# Side-chain replacements in a minibinder against a nucleotidyl transferase domain protein

The target was a polymerase nucleotidyl transferase domain-containing protein from Campylobacterales: MTKEIIINQLSKLKPKYEKEGLKIYGLFGSYAHDQATPESDIDILVEATPEFAARYGFSAIARLKDIEKEISNILGVKVDLADRSGMGQTAKKFIIDRTIYV

The starting design was a 92-residue minibinder: NDEDDEEDDEGLEELDEEGFKSMKKALLFFSRVMAEKVGDEKVNKALEKGDPAALLILFNILIKFHRKNGMEKNLREFRRKKRQLKRYLAAQ

Modelled complex:
Amino acid sequence: MTKEIIINQLSKLKPKYEKEGLKIYGLFGSYAHDQATPESDIDILVEATPEFAARYGFSAIARLKDIEKEISNILGVKVDLADRSGMGQTAKKFIIDRTIYV
Amino acid sequence: NDEDDEEDDEGLEELDEEGFKSMKKALLFFSRVMAEKVGDEKVNKALEKGDPAALLILFNILIKFHRKNGMEKNLREFRRKKRQLKRYLAAQ
Repeated sequence: MTKEIIINQLSKLKPKYEKEGLKIYGLFGSYAHDQATPESDIDILVEATPEFAARYGFSAIARLKDIEKEISNILGVKVDLADRSGMGQTAKKFIIDRTIYV
Repeated sequence: NDEDDEEDDEGLEELDEEGFKSMKKALLFFSRVMAEKVGDEKVNKALEKGDPAALLILFNILIKFHRKNGMEKNLREFRRKKRQLKRYLAAQ
């Protein structure tokens, strides 16, 4: 699994999840920086919006976990969705600057 | 802002401590997603700490948001859960 394949797949998936109100920003972490090992997760930067909250209500957290599993199944590698709104300010800036955006 | 408290209480399940923890987890998620719509730094800081008064304020914001967006099923759920939280807090 290469970062180019991941980026291409995320670009294809982006419209589907954005219609649900989940922004798909891009790839960060070990796969984005050619440091991935066989044990590495694919780190994807996302953002849940008020529209996502309106659509799913109290099921929103469960839906995020389902989306994580859906993308993991498509890519064949465990995916970790990092929600931008839940990040501390220092980590947020560091990740934003090092994300390969789709 | 308590206008929606007149909803039918028939079948309203009592919130136990485990249910409160689950509800609080969901509300903390909403607090991050809705922080801009809350628009009050002190309220947002209180939400980060799980303050009960701030959680009720967040419910009002969520109810208004769902009403504006025509999400009738979710709106009824949020109204019911707000009543559950109010009763739980009153019993503490």

The site on the target was largely nonpolar, comprising helical Pro50, Ala53, Ala54, Ala60, Ile61 and Leu64, strand residue Ala48, and loop residues Thr49, Gly57 and Phe58, with Asp83 and Ser85 nearby. The binder faced it with helices 1, 3 and 4.

All structures and outcomes came from comparing computed models, and none was measured. Each design was judged against the parent sequence, meaning the best one so far. Residues below belong to the binder unless assigned to the target.

## Ser22→Thr

Ser22, in helix 1, had no steady target contact. Threonine left the prediction essentially unchanged and found no partner either, so serine stayed.

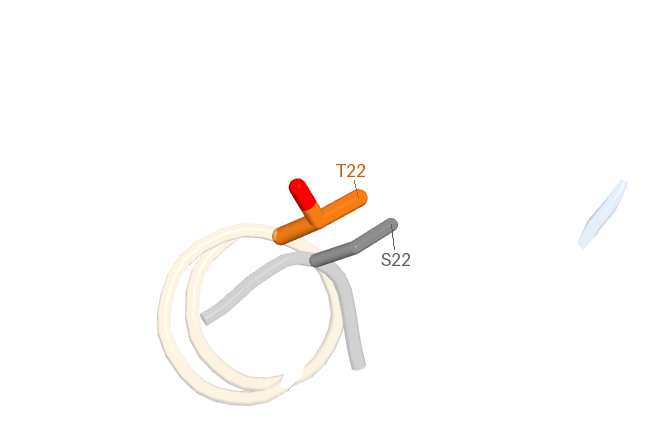
Ser22→Thr is shown with the old side chain gray and the new orange; target residues, blue in close-ups, are too distant to appear. In every panel, a dashed line is a polar contact in that particular model; the text counts only contacts that most of the models share.

## Phe30→Trp

Phe30, in helix 1, lay against target Ala53, Gly57 and Phe58. Tryptophan came out behind in the prediction. The complex could not be modelled confidently, but the larger ring may have fitted poorly so near the target backbone.

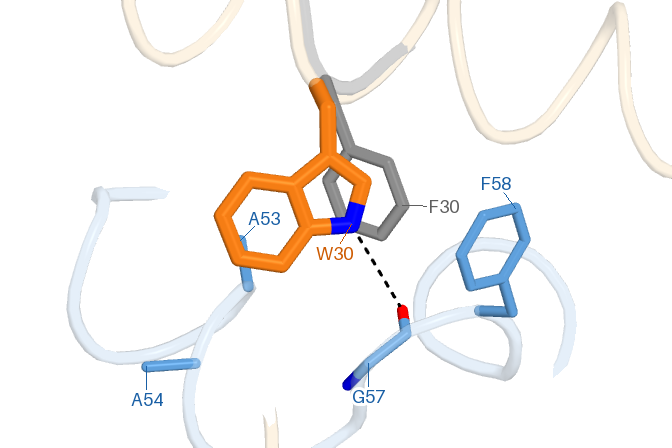
Phe30→Trp is shown beside target Ala53, Ala54, Gly57 and Phe58.

## Phe65→His/Asn74→Tyr/Phe78→Ile

Phe65, in helix 3, touched target Pro50 and Ala54. In helix 4, Asn74 hydrogen-bonded to the backbone of target Ala54, and Phe78 met target Gly57 and Phe58. The calculation strongly disfavored the design and gave no reliable placement. Losing two phenyl rings and a hydrogen-bonding amide together could explain this.

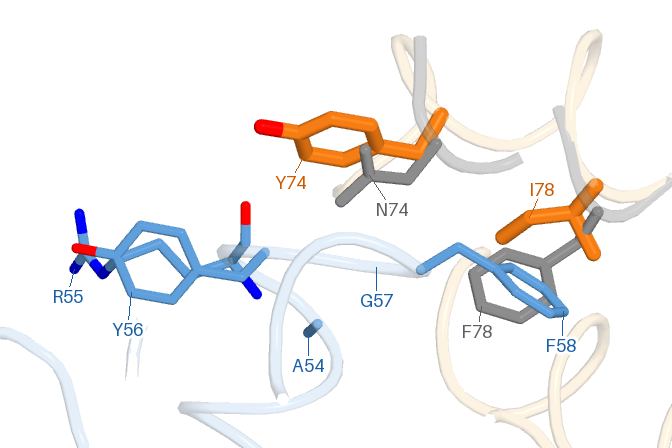
Asn74→Tyr/Phe78→Ile is overlaid on the parent's pose, near target Ala54 through Phe58.

## Ala26→Met/Phe29→Ile/Met71→Val

In helix 1, Ala26 touched target Phe58, while Phe29 sat among target Ala48, Ala60, Ile61 and Leu64. Loop residue Met71 reached target Ala54. This design fell behind in the prediction, its geometry uncertain. Isoleucine may have underfilled the hollow that held Phe29, although its effect was not isolated.

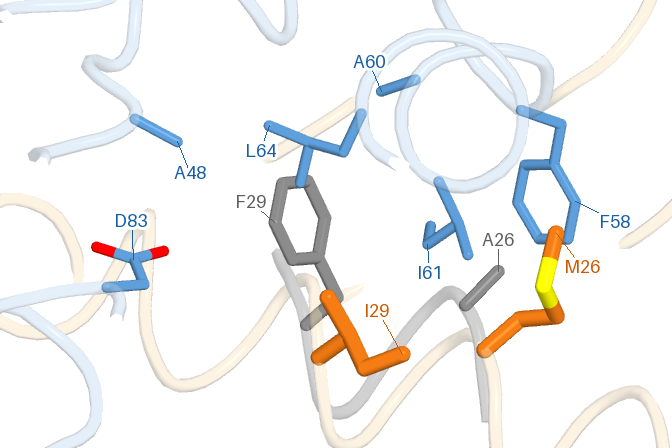
Ala26→Met/Phe29→Ile is shown with target Ala48, Phe58, Ala60, Ile61 and Leu64.

## Met34→Ile/Asn74→Tyr

Met34, in helix 1, rested on target Pro50, and Asn74 bonded to the backbone of target Ala54. The pair of replacements was disfavored by the calculation. No dependable contacts emerged, but tyrosine was probably too long to reproduce the amide's hydrogen bond.

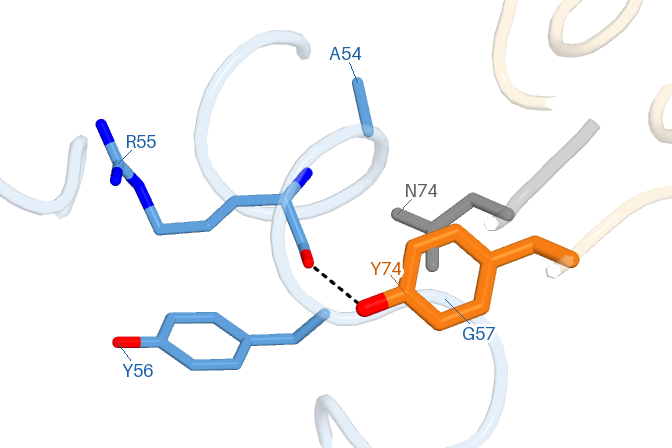
Asn74→Tyr is shown beside target Ala54, Arg55, Tyr56 and Gly57.

## Lys25→Leu/Val33→Leu/Phe78→Met

In helix 1, Lys25 grazed target Ile61 and Val33 fitted against target Ala48, Thr49 and Pro50; Phe78 met target Gly57 and Phe58. The design came out far behind in the prediction, without a trustworthy structure. Leucine may have crowded position 33, or methionine substituted poorly for a flat ring.

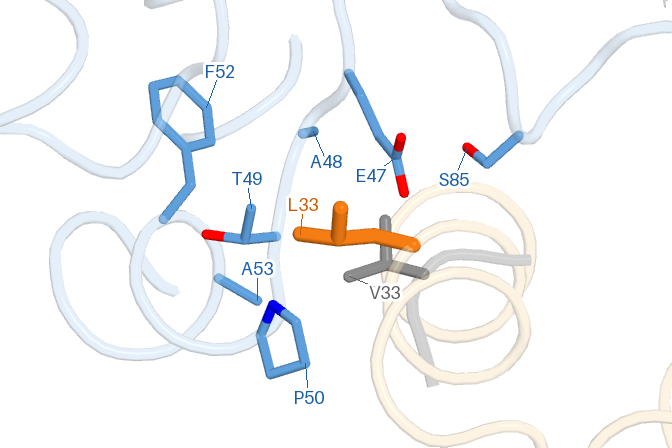
Val33→Leu is overlaid on the parent's pose, near target Ala48, Thr49, Pro50 and Ala53.

## Gly50→Gln

Gly50 lay in a binder loop and had no lasting target contact. Glutamine was strongly favored by the calculation and entered the parent sequence.

Gln50 made no steady contact either, but the interface shifted. Lys25 settled onto target Ile61, and Val33 and Met34 reached target Ala53, while Phe30 lost target Phe58 and Phe65 lost target Pro50 and Ala54. Replacing a flexible glycine may have restrained the loop and repositioned the helices, though the contacts do not establish this.

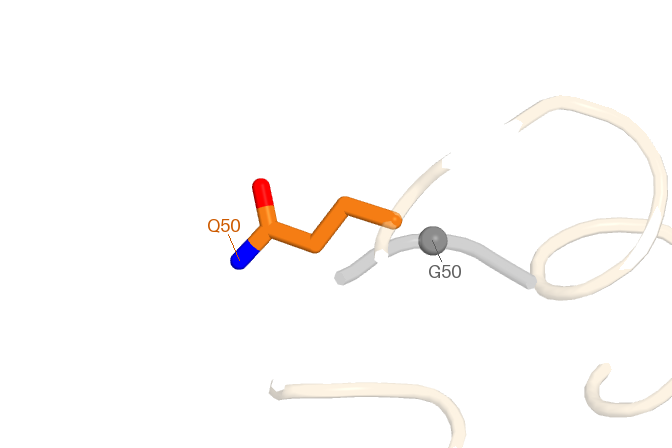
Gly50→Gln is shown with no target residue in range.

## Lys68→Glu

Lys68, in helix 3, did not engage the target. The charge reversal came out level in the prediction, with glutamate equally unengaged, and the parent sequence stood.

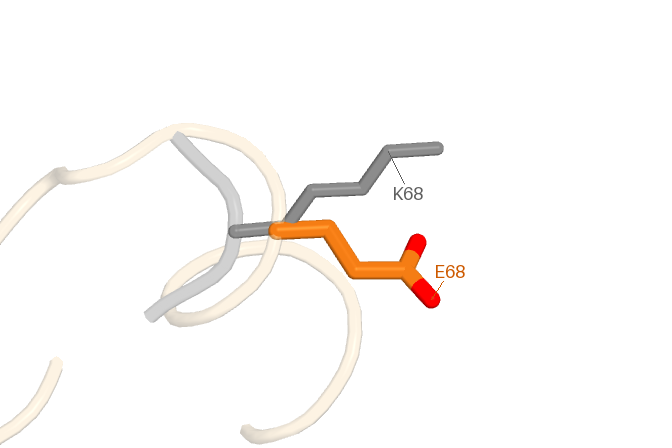
Lys68→Glu is shown with no target residue nearby.

## Leu27→Gly/Lys81→Leu

Leu27 in helix 1 and Lys81 in helix 4 both leaned on target Phe58. The calculation heavily disfavored their replacement and left the docking unresolved. Glycine removes a side chain and tends to weaken helices, while leucine lacks lysine's reach, so either could have loosened the packing around that ring.

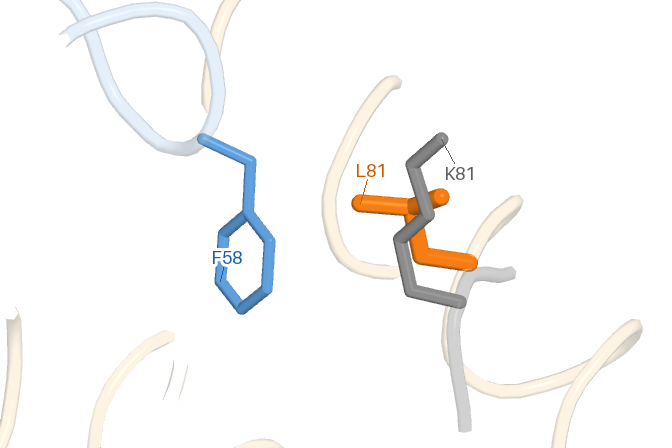
Lys81→Leu is shown beside target Phe58.

## Phe30→Trp/Arg32→Thr/Met34→Gln

Along helix 1, Phe30 touched target Ala53 and Gly57, Arg32 brushed target Ser85 and Gly86, and Met34 covered target Pro50 and Ala53. The design finished far behind in the prediction and could not be placed reliably. Tryptophan had already been disfavored alone, and polar glutamine on a nonpolar patch may have added to the cost.

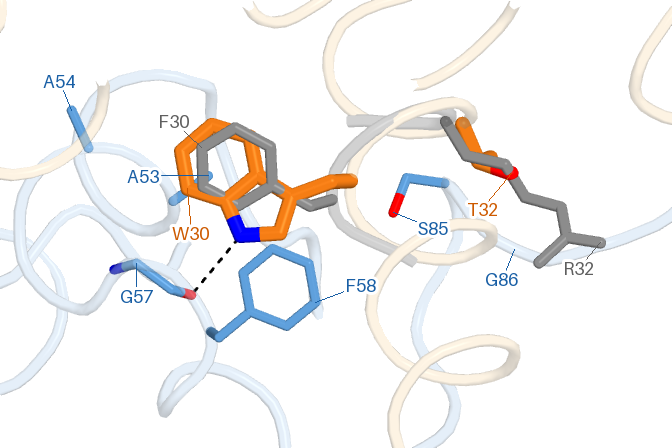
Phe30→Trp/Arg32→Thr is shown with target Ala53, Gly57, Phe58, Ser85 and Gly86.

## Lys25→Ala/Asn44→Asp/Lys68→Glu

Lys25 lay against target Ile61, whereas Asn44, in helix 2, and Lys68 had no steady partners. This combination came out ahead in the prediction and became the parent sequence. Ala25 only skimmed target Ile61 and neither acid engaged the target, so the contacts did not explain the gain. All three replacements made the binder more negative, which may have mattered, although Lys68→Glu alone had been neutral.

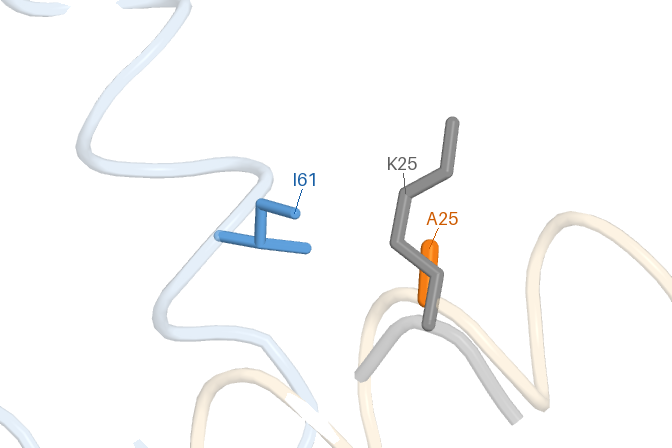
Lys25→Ala is shown beside target Ile61.

## Ala54→Ser

The binder's own Ala54, in helix 3, lacked a steady target contact. The calculation was indifferent to serine, which likewise made none and was not kept.

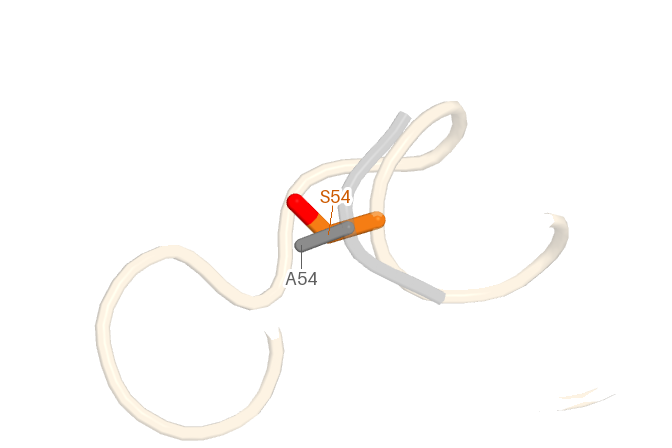
Binder Ala54→Ser is shown with no target residue in range.

## Ser31→Ala/His66→Leu

Neither Ser31 in helix 1 nor His66 in helix 3 held a target contact in this parent sequence. The pair was favored by the calculation and carried forward.

The new side chains also stayed off the target. Elsewhere, Met34 and Asn74 gained packing against target Ala54, while Met23, Phe30 and Arg32 eased away from target Phe58, Gly57 and Ser85, respectively. Alanine and leucine both suit helices, so the benefit may have come through the binder's fold.

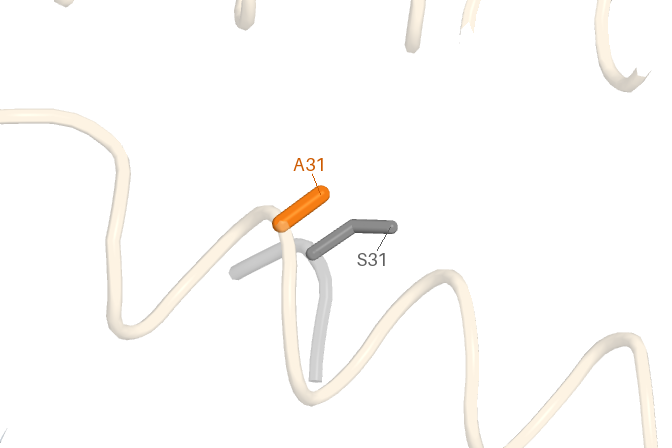
Ser31→Ala is shown with no target residue nearby.

## Phe29→Ile/Glu77→Leu/Lys81→Leu

Phe29 filled its nonpolar hollow on the target. Glu77, in helix 4, hydrogen-bonded to the backbone of target Phe58 and, like Lys81, pressed against that residue. The prediction put the design far behind, with no credible arrangement. A leucine side chain cannot form that bond, and the lost ring at position 29 probably contributed too.

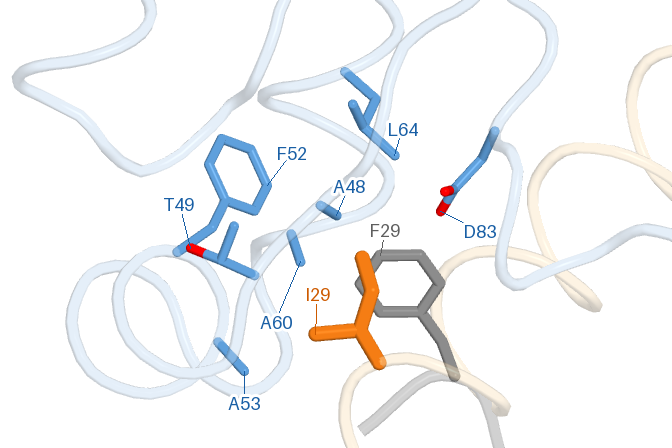
Phe29→Ile is shown among target Ala48, Phe52, Ala53, Ala60 and Leu64.

## Phe29→Asn/Glu77→Val

Phe29 contacted target Ala48, Ala60, Ile61 and Leu64, and Glu77 held the backbone of target Phe58. Replacing both was strongly disfavored by the calculation. Asn29 retained only target Ile61, and Val77 touched target Phe58 without the hydrogen bond. Phe30, Met34 and Met71 gained target Gly57, Ala53 and Ala54, respectively, while Met34 and Asn74 lost their packing against target Ala54. The underfilled hollow and the missing bond were the likeliest causes.

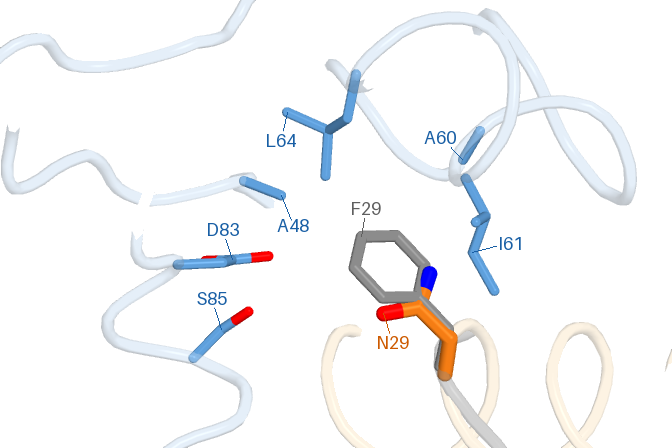
Phe29→Asn is shown among target Ala48, Ala60, Ile61 and Leu64.

## Met23→Leu/Ala26→Leu/Phe30→Ser

In helix 1, Met23 grazed target Phe58, Ala26 sat against it, and Phe30 covered target Ala53. The design trailed far behind in the prediction, and its contacts could not be trusted. Leucine at position 26 may have crowded the target's ring, while serine would offer little nonpolar cover.

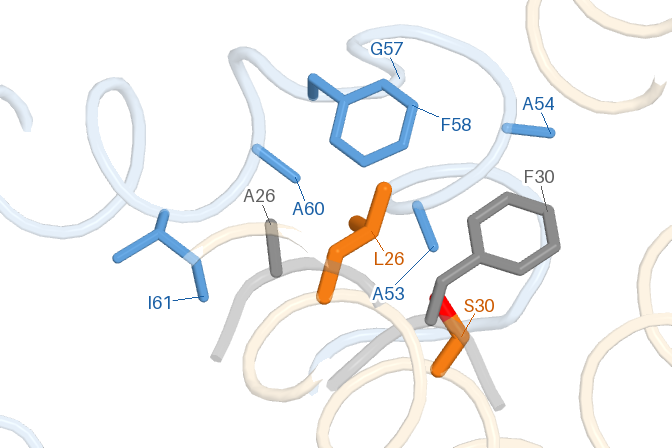
Ala26→Leu/Phe30→Ser is shown with target Ala53, Gly57, Phe58 and Ile61.

## Ala26→Ile/Glu77→Phe/Phe78→Ile

All three original residues touched target Phe58, with Glu77 also bonding to its backbone. The calculation disfavored the design by a wide margin and found no convincing orientation. Shape and hydrogen bonding around this target residue apparently counted for more than added hydrophobicity.

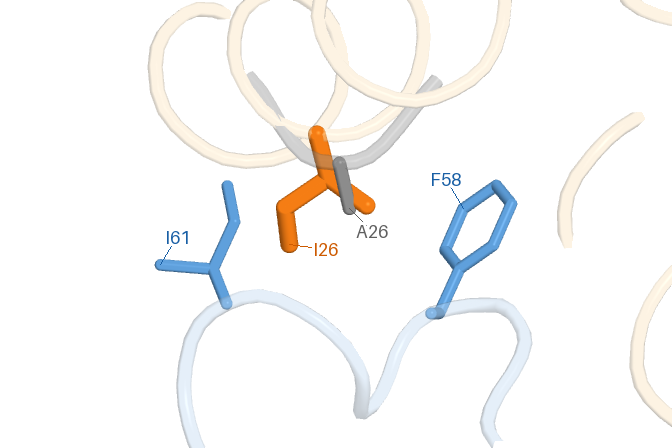
Ala26→Ile is shown beside target Phe58 and Ile61.

## Phe59→Tyr

Phe59, in helix 3, also met target Phe58. Tyrosine came out about even in the prediction and was not adopted. It preserved that contact, and Met23 closed in on the same residue, suggesting that the ring sufficed and the hydroxyl was tolerated.

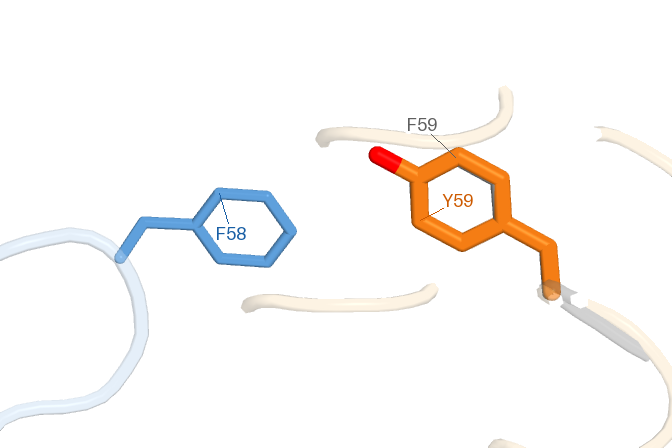
Phe59→Tyr is shown beside target Phe58.

## Ala25→Tyr/Leu27→Tyr/Arg32→Asn

Ala25 and Arg32 lightly touched target Ile61 and Ser85, respectively, and Leu27 rested on target Phe58. The design was strongly disfavored by the calculation. Yet Tyr25 lay against target Ile61, Tyr27 kept target Phe58, Asn32 hydrogen-bonded to the backbone of target Ser85, and Phe30 regained target Gly57. These contacts did not account for the result.

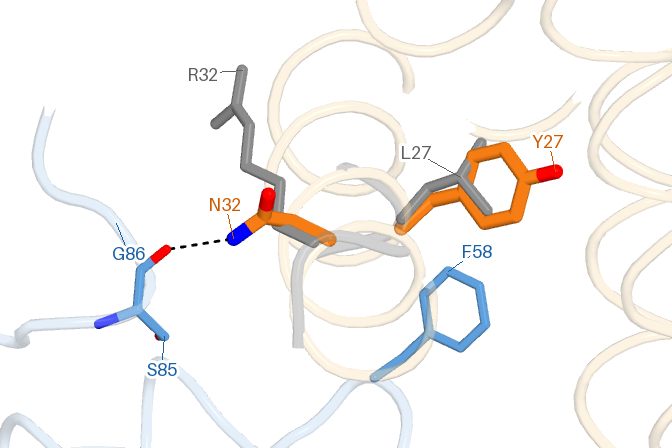
Leu27→Tyr/Arg32→Asn is shown with target Phe58, Ser85 and Gly86.

## The final design and the target's preferences

The best design, far ahead of the start in the prediction, carried Lys25→Ala/Ser31→Ala/Asn44→Asp/Gly50→Gln/His66→Leu/Lys68→Glu: NDEDDEEDDEGLEELDEEGFKSMKAALLFFARVMAEKVGDEKVDKALEKQDPAALLILFNILIKFLRENGMEKNLREFRRKKRQLKRYLAAQ

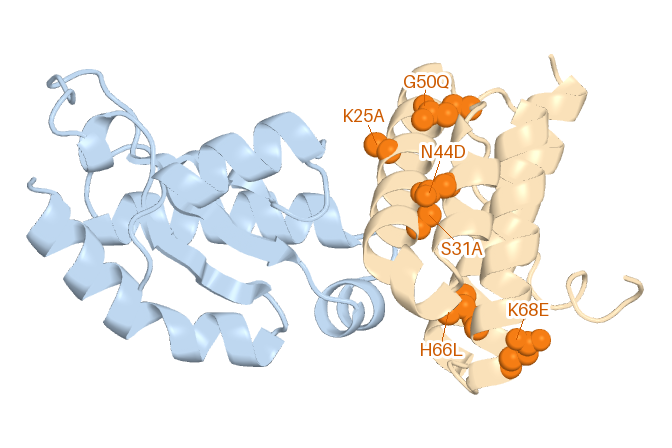
The final complex is shown with the target pale blue, the binder pale orange and the side chains that differ from the start as orange spheres.

The predictions favored a conserved nonpolar face on helix 1: phenylalanine at 29 in the hollow of target Ala48, Ala60, Ile61 and Leu64, phenylalanine at 30 over target Ala53, and Val33 and Met34 around target Pro50. They also favored enclosing target Phe58 with small Ala26, aliphatic Leu27, aromatic rings at 59 and 78, and the long chain of Lys81. Polar Asn74 and Glu77 supplied hydrogen bonds to the target backbone at Ala54 and Phe58.

The calculation disfavored tryptophan at 30, along with designs that enlarged 26, removed the ring at 29 or 78, or gave up the hydrogen-bonding residues at 74 and 77. Of these, only the tryptophan was tested alone. The predicted gains came from leaving this core intact and replacing residues at its edge or outside it, most clearly the loop glycine at binder position 50.